The starting design was a helical minibinder of 79 residues, modelled against the ethanolamine utilization protein EutQ from Pseudomonadota. Its second and fourth helices lay against the target, and its C-terminal tail reached into a pocket lined by β-strands.

Target sequence: MSVTLYRRAEVDFTLVDPAATPDGEYALARLIGVKQSATLGGGLVKFDNCSIEWTLLYDEILVVLSGRFRLRYGEQLENTVEAGPGDVLWLPNKTRLAYEGEKAELFFAVYPGNWRTLNGYPEV

Starting binder: QKRYSPEEIQEALKLMPKDREKRRQIVREMQRLITENGGGLGVNIDELVEIVKKYSDANYEDAEQIAEAFLQNWIENQR

The two are predicted to dock like this:
């Protein structure tokens, strides 16, 4: 195993919710997966004019790289936090949330990186 | 059973209503059903189809394509 550089200009994003376009965007680039790490997953994610509801199956760290990020959370999505470039969010496993943003790009890390296997999902 | 290619997912999801608010309601309710049912692995596809039909004029076949493509794409493209 060796150090790998992922140059931002070479990152390819996949639309996770194509129905958000053209008015918005929810897109993901998974860079570190089970082939790279026994423990961590990571990559880049974009949120623009969208509201993406999910309940985490992993712990997540987010770092805002650009744009404006908003997270709603709680069992009724009753809490809100806003974040800008350089801000860090800790999202514990099982958090009920909605990811929102305005031209937001973030780094994400998740633990465990094999959460799909642990929850019966196919590995990708 | 049916596996959608990336191209087939894009084509299926274009069948969503053109009305932005109806699309957002469909997506929100499907996301809630998925997250409340083991992240999508235990989801009854007929319930997703009913959500699509609730907010659109899609016939059953189109609603099923939307639901199946959405579910597959969601599961495969989470973190």
């Amino acid at each position: 195993m060796s150090v790998t550089l992922y140059r931002r200009a070479e990152v390819d994003f996949t639309l996770v919710d194509p129905a958000a376009t053209p008015d918005g965007e929810y897109a993901l680039a998974r860079l570190i997966g089970v082939k790279q790490s026994a423990t961590l997953g990571g990559g880049l994610v974009k949120f623009d004019n969208c509201s993406i509801e999910w309940t985490l199956l992993y712990d997540e760290i987010l770092v805002v790289l650009s744009g404006r990020f908003r997270l709603r959370y709680g069992e009724q999505l009753e809490n809100t936090v806003e974040a800008g470039p350089g801000d860090v969010l800790w999202l514990p496993n099982k958090t009920r949330l909605a990811y929102e943003g305005e031209k937001a790009e973030l780094f994400f890390a998740v633990y465990p990186g094999n959460w799909r296997t642990l929850n019966g999902y196919p590995e990708v | 059973q049916k596996r959608y290619s990336p191209e087939e997912i894009q084509e299926a999801l274009k069948l969503m209503p053109k009305d932005r608010e109806k699309r957002r309601q469909i997506v929100r309710e499907m996301q809630r059903l998925i997250t409340e049912n083991g992240g999508g692995l235990g989801v009854n596809i007929d319930e997703l189809v009913e959500i699509v039909k609730k907010y659109s004029d899609a016939n059953y076949e189109d609603a099923e394509q939307i639901a199946e493509a959405f579910l597959q794409n969601w599961i495969e493209n989470q973190r």

All structures and effects on binding described here were computed rather than measured. Each candidate was made from, and compared with, the best design so far, called the working design. Substitutions always refer to the binder.

The first candidate combined R23→Q and R79→N. R23 had hydrogen-bonded to the backbone of target A19, while R79 filled the largely hydrophobic pocket, bonding to target Y26 and E60. The modelled interface deteriorated. No reliable pose emerged, perhaps because asparagine was too short and polar for the pocket.

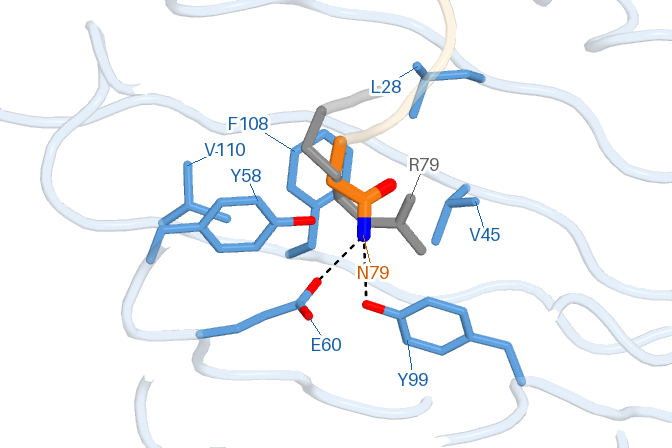
R79→N near target Y58, E60 and F108, with the old side chain gray, the new one orange and target residues blue. In every panel, a dashed line is a polar contact in that particular model; some don't hold up in repeat predictions, and the text doesn't count them.

Next, Q31→E changed a residue bonded to the backbone of target E53, and R79→Y replaced the pocket arginine. The pair was computed to be strongly unfavorable. Its placement was uncertain, but an acid near target E53 or a rigid ring in the pocket could have been responsible.

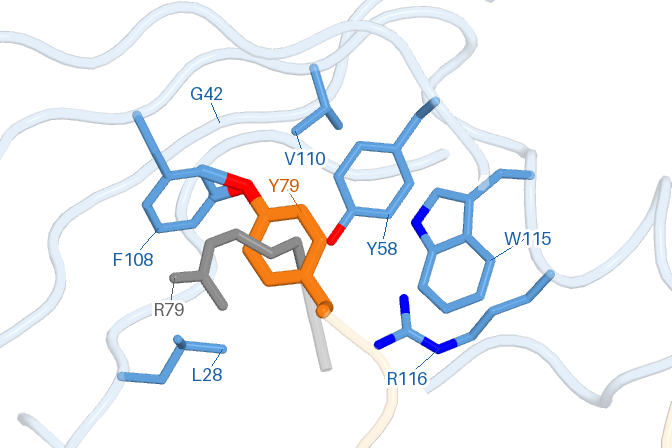
R79→Y among target L28, Y58, F108 and W115.

I75→Y and E76→L altered neighbors that rested on target Y121 and V124, respectively, and bonded through their backbones to target R116. They were predicted to destabilize the complex. No dependable structure was available to show whether added bulk or lost charge mattered.

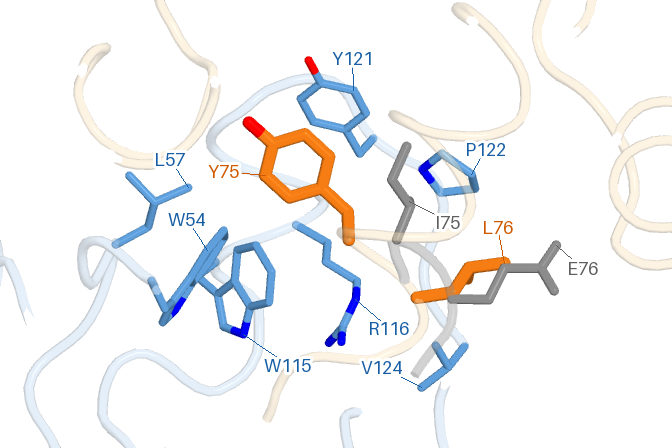
I75→Y and E76→L beside target R116, Y121 and V124.

R32→Y removed a salt-bridge partner of target E53, and N77→D altered a contact with target V16. The modelled interface deteriorated sharply, leaving the pose unresolved. Losing an ion pair and placing charge against a valine were both plausible costs.

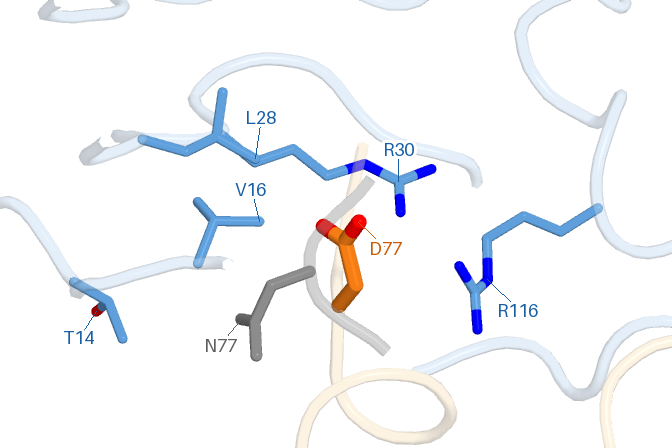
N77→D near target V16, L28 and R30.

N77→Q lengthened that neighbor of target V16, while Q78→Y replaced a residue lying against target W54 and W115. This was computed to be highly unfavorable. The binder could not be placed reliably, possibly because the larger side chains crowded the tail.

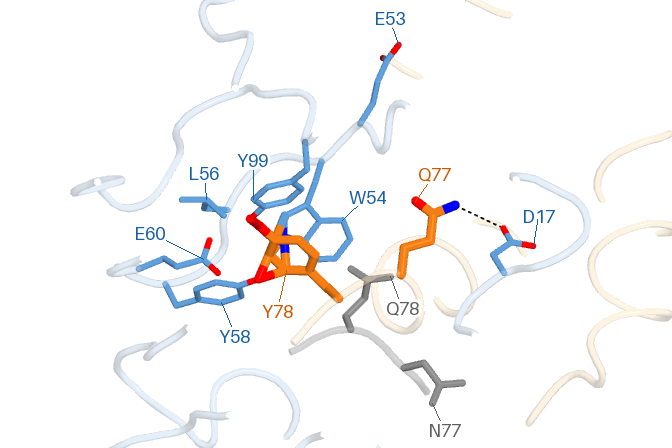
Q78→Y and N77→Q with target D17, W54 and Y58.

R32→K and N77→E revisited the contacts with target E53 and V16. They were predicted to destabilize the complex greatly, and no convincing pose formed. Since lysine kept the positive charge, either arginine's shape or a neutral residue at 77 may have mattered.

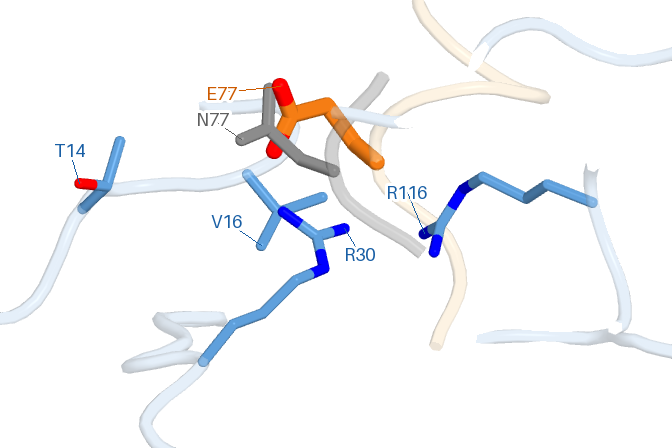
N77→E near target T14, V16 and R30.

R20→Y and F70→H changed one residue resting on target D23 and another that grazed target D17. The modelled interface deteriorated severely. The pose became uncertain, which those modest contacts did not readily explain.

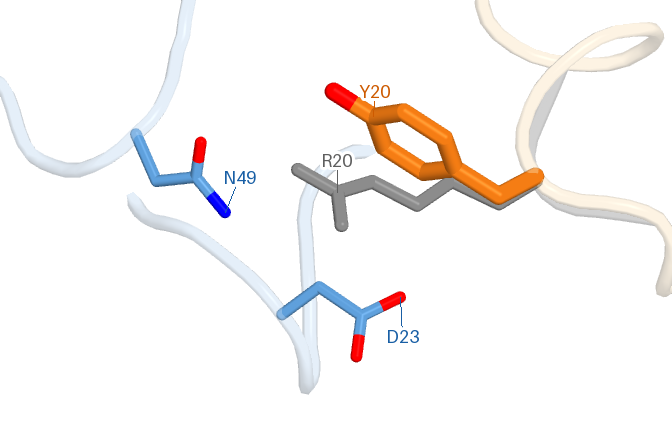
R20→Y near target D23 and N49, with the variant overlaid on the earlier pose.

N77→H and R79→L changed the contact with target V16 and the pocket residue paired with target E60. The combination was computed to be favorable and became the working design. H77 stayed against V16 and added a backbone hydrogen bond to target Y26, while L79 nestled among target V45, Y58 and F108. Elsewhere, binder R24 gained a salt bridge to target D23. The pocket's ion pair was apparently dispensable, perhaps because leucine offered hydrophobic contact without the cost of stripping water from a charge, although neither substitution was tested alone.

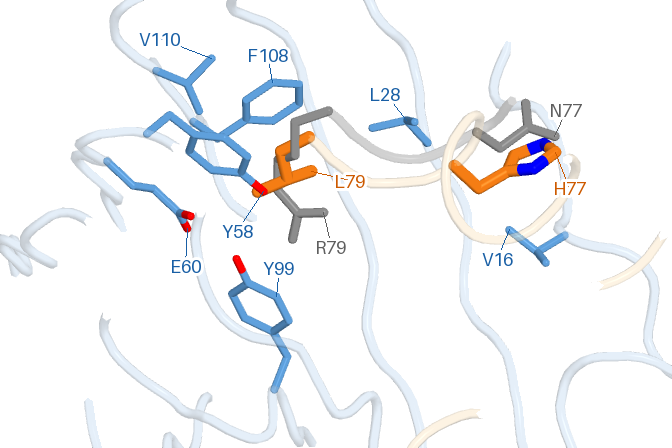
R79→L and N77→H with target V16, Y58, E60 and F108.

T35→V and I75→M followed. T35 had hydrogen-bonded along the target strand from E53 to T55, and I75 had touched target W54, W115 and Y121. The modelled interface improved, and both were kept. V35 lay against target E53, W54 and R96 without those hydrogen bonds, while M75 retained target Y121 and the backbone bond to target R116. Valine has threonine's branched shape, so fit may have mattered more here than the hydroxyl.

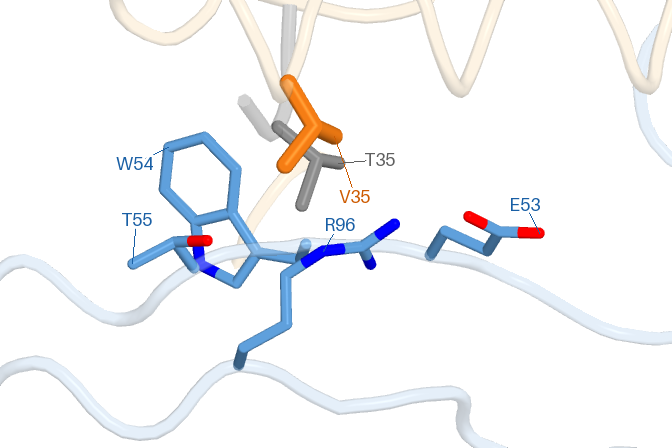
T35→V against target E53, W54, T55 and R96.

N73→S shortened a residue that by then only brushed target V16 and D17. It was predicted to stabilize the complex and was carried forward. Serine made the same faint contacts, so although the gain belonged to this substitution alone, the contacts did not explain it.

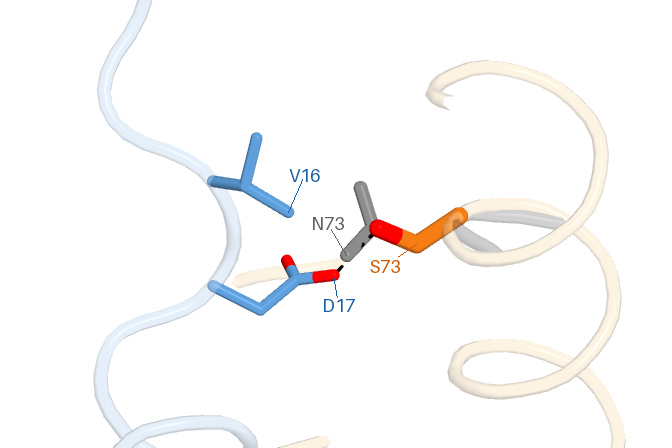
N73→S beside target V16 and D17.

Q78→H and L79→D altered the tail, where Q78 met target W54 and W115, and L79 met target V45, Y99 and F108. They were computed to be strongly unfavorable. No trustworthy pose remained, and burying a carboxylate in a hydrophobic pocket near target E60 was a likely penalty.

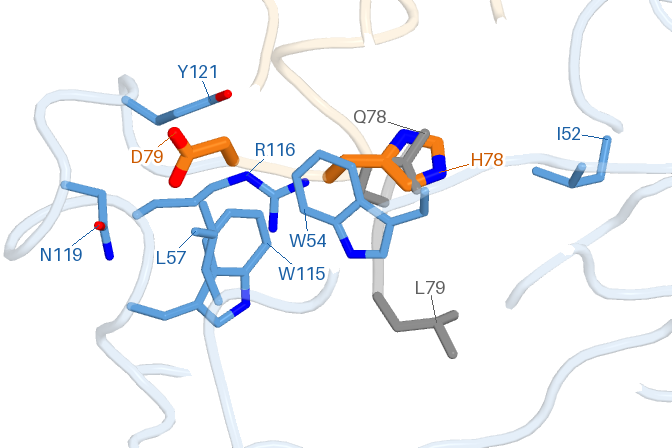
L79→D and Q78→H overlaid on the earlier pose, with target W54, W115 and R116.

M16→F changed a residue in slight contact with target A19, and R24→K changed a salt-bridge partner of target D23. The modelled interface improved, giving a new working design. F16 covered target A19 and A20, while K24 kept the salt bridge and also touched target P22. Fuller coverage of this stretch of the target probably helped.

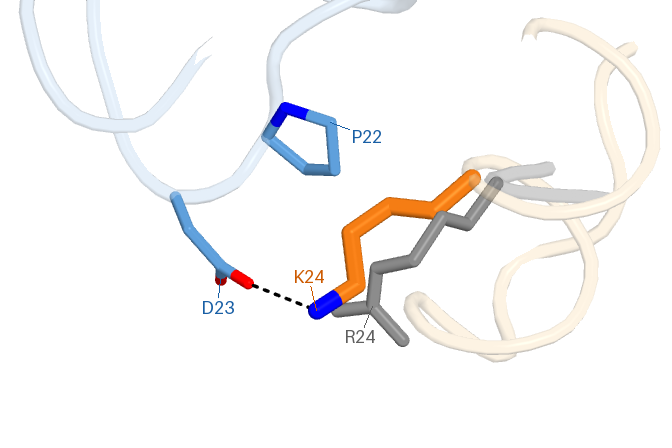
R24→K beside target P22 and D23.

I9→H and E76→Y replaced a marginal neighbor of target D17 and the glutamate resting on target V124. They were predicted to destabilize the complex greatly. H9 gained a hydrogen bond to D17, and Y76 kept its backbone bonds to target R30 and R116 but lost V124. Removing an acid near those arginines, or disturbing the binder's own packing at position 9, may have outweighed the new bond.

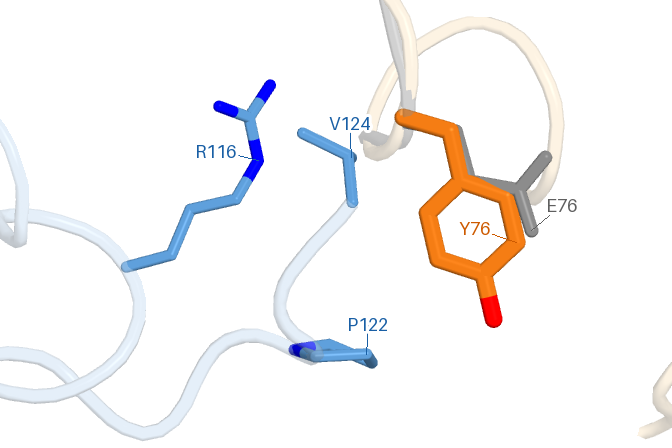
E76→Y near target R116, P122 and V124.

F16→N and L41→N altered residues that lay on target A19 and A20, and on target G120 and Y121, respectively. The modelled interface deteriorated markedly. The binder shifted, N16 had no lasting contact, and N41 only skimmed target L118 to G120. Small polar amides presumably could not replace the two hydrophobic contacts.

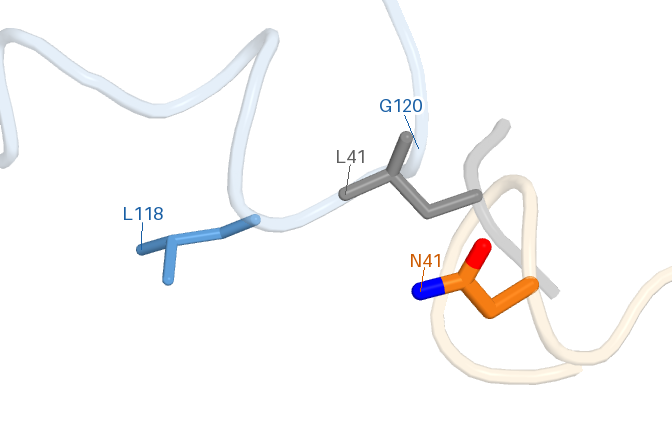
L41→N near target L118 and G120, with the old binder overlaid on the new pose.

I34→L changed a residue with no consistent target contact, while W74→Y changed one that leaned on target W54 and bonded to the backbone of target E53. The pair was computed to be favorable and was retained. Y74 preserved both interactions, as a hydrogen-bonding aromatic can, and L34 still made no lasting contact. The source of the gain was therefore unclear.

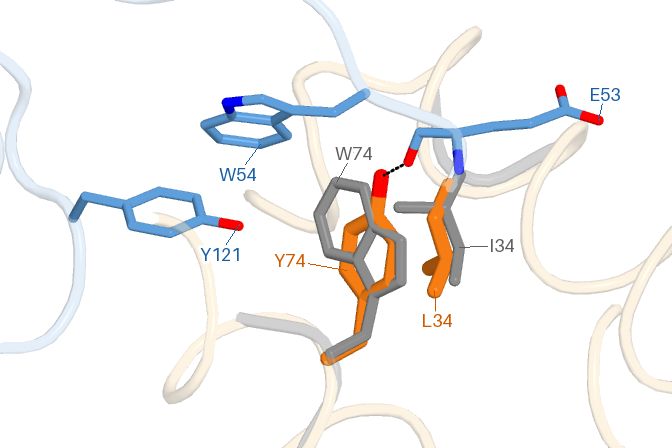
W74→Y and I34→L with target E53, W54 and Y121.

R20→N and E36→G involved a residue now only grazing target D23 and another with no regular target partner. They were predicted to destabilize the complex substantially. Neither new residue engaged the target, and hydrogen bonds from binder Q31 and S73 to target S51 and D17 disappeared. Glycine may have loosened the second helix.

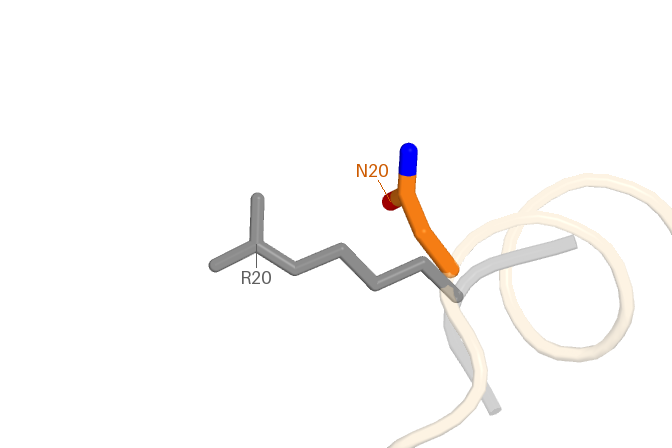
R20→N, with the old binder overlaid on the new pose and no target residue near enough to draw.

R23→Q and H77→M changed the contact with target P22 and the ring lying against target V16, Y26 and L28. The modelled interface deteriorated sharply. In a shifted pose, Q23 lost contact, while M77 touched target V16 and D17 and held Y26 only by its backbone bond. The flat histidine may have suited this surface better than a flexible chain.

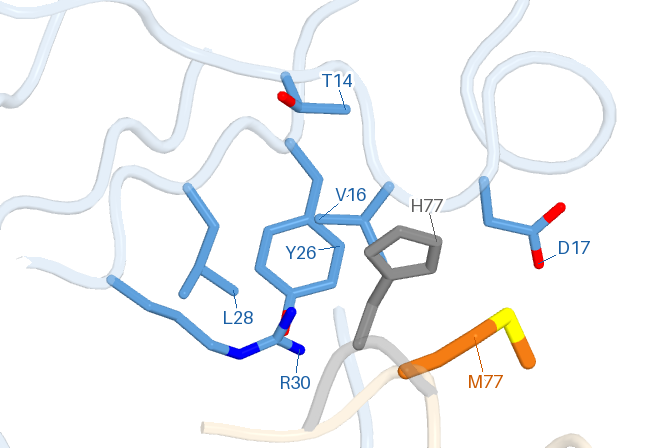
H77→M among target V16, D17, Y26 and L28.

R23→M again changed the neighbor of target P22, and S73→N replaced a serine now hydrogen-bonded to target D17. This was computed to be highly unfavorable. M23 touched target A20 and P22, and N73 bonded to the backbone of target V16 instead. Undoing the earlier serine gain probably contributed, as may the loss of arginine near the acidic target D23.

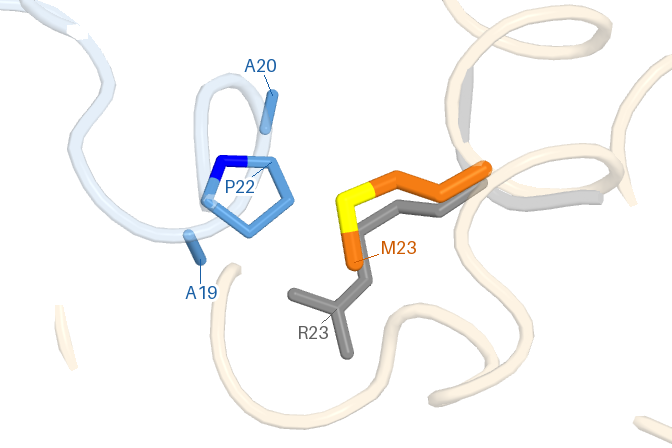
R23→M beside target A19, A20 and P22.

E76→R reversed a charge beside target R30, R116 and V124, while L79→Q replaced the leucine against target V45 and F108. The pair was predicted to destabilize the complex severely. No reliable pose emerged, but repulsion between arginines and a polar amide in the pocket were reasonable suspects.

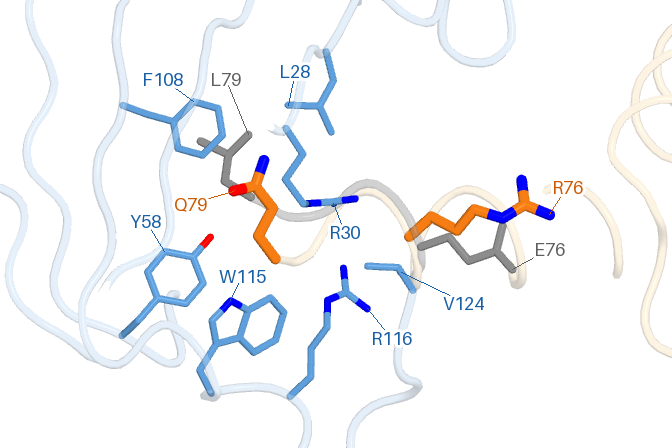
L79→Q and E76→R overlaid on the earlier pose, with target R30, F108 and R116.

The best design overall was the one completed by I34→L and W74→Y. It also carried M16→F, R24→K, T35→V, N73→S, I75→M, N77→H and R79→L, and its confidently modelled interface was greatly improved over the start.

Final binder: QKRYSPEEIQEALKLFPKDREKRKQIVREMQRLLVENGGGLGVNIDELVEIVKKYSDANYEDAEQIAEAFLQSYMEHQL

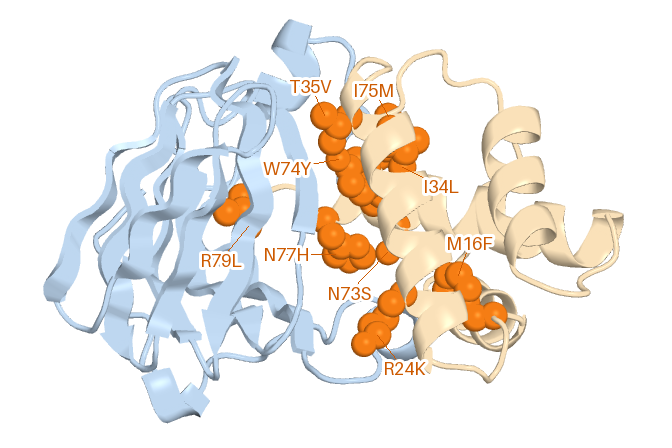
The final complex, with the target pale blue, the binder pale orange and side chains that differ from the start as orange spheres.

Against EutQ, the predictions favored an interface carried by binder positions 73 to 79. These offered a small serine near target D17, a hydrogen-bonding aromatic at 74 against target W54, methionine at 75 on target Y121, histidine at 77 across target V16, Y26 and L28, and leucine at 79 in the pocket. Binder E76 and Q78 held target R30 and R116 through their backbones, and every candidate replacing either fared worse. Support came from binder Q31 and a compact V35 along the target strand around E53, hydrophobic residues at 16 and 41, and basic ones at 23 and 24.

The predictions disfavored designs with small polar residues, glutamine or tyrosine at 79, acids at 77, rings at 78, glycine at 36, or replacements for binder R20, R23 and R32. Only serine at 73 was tested alone, so the other preferences remained inferences from paired substitutions.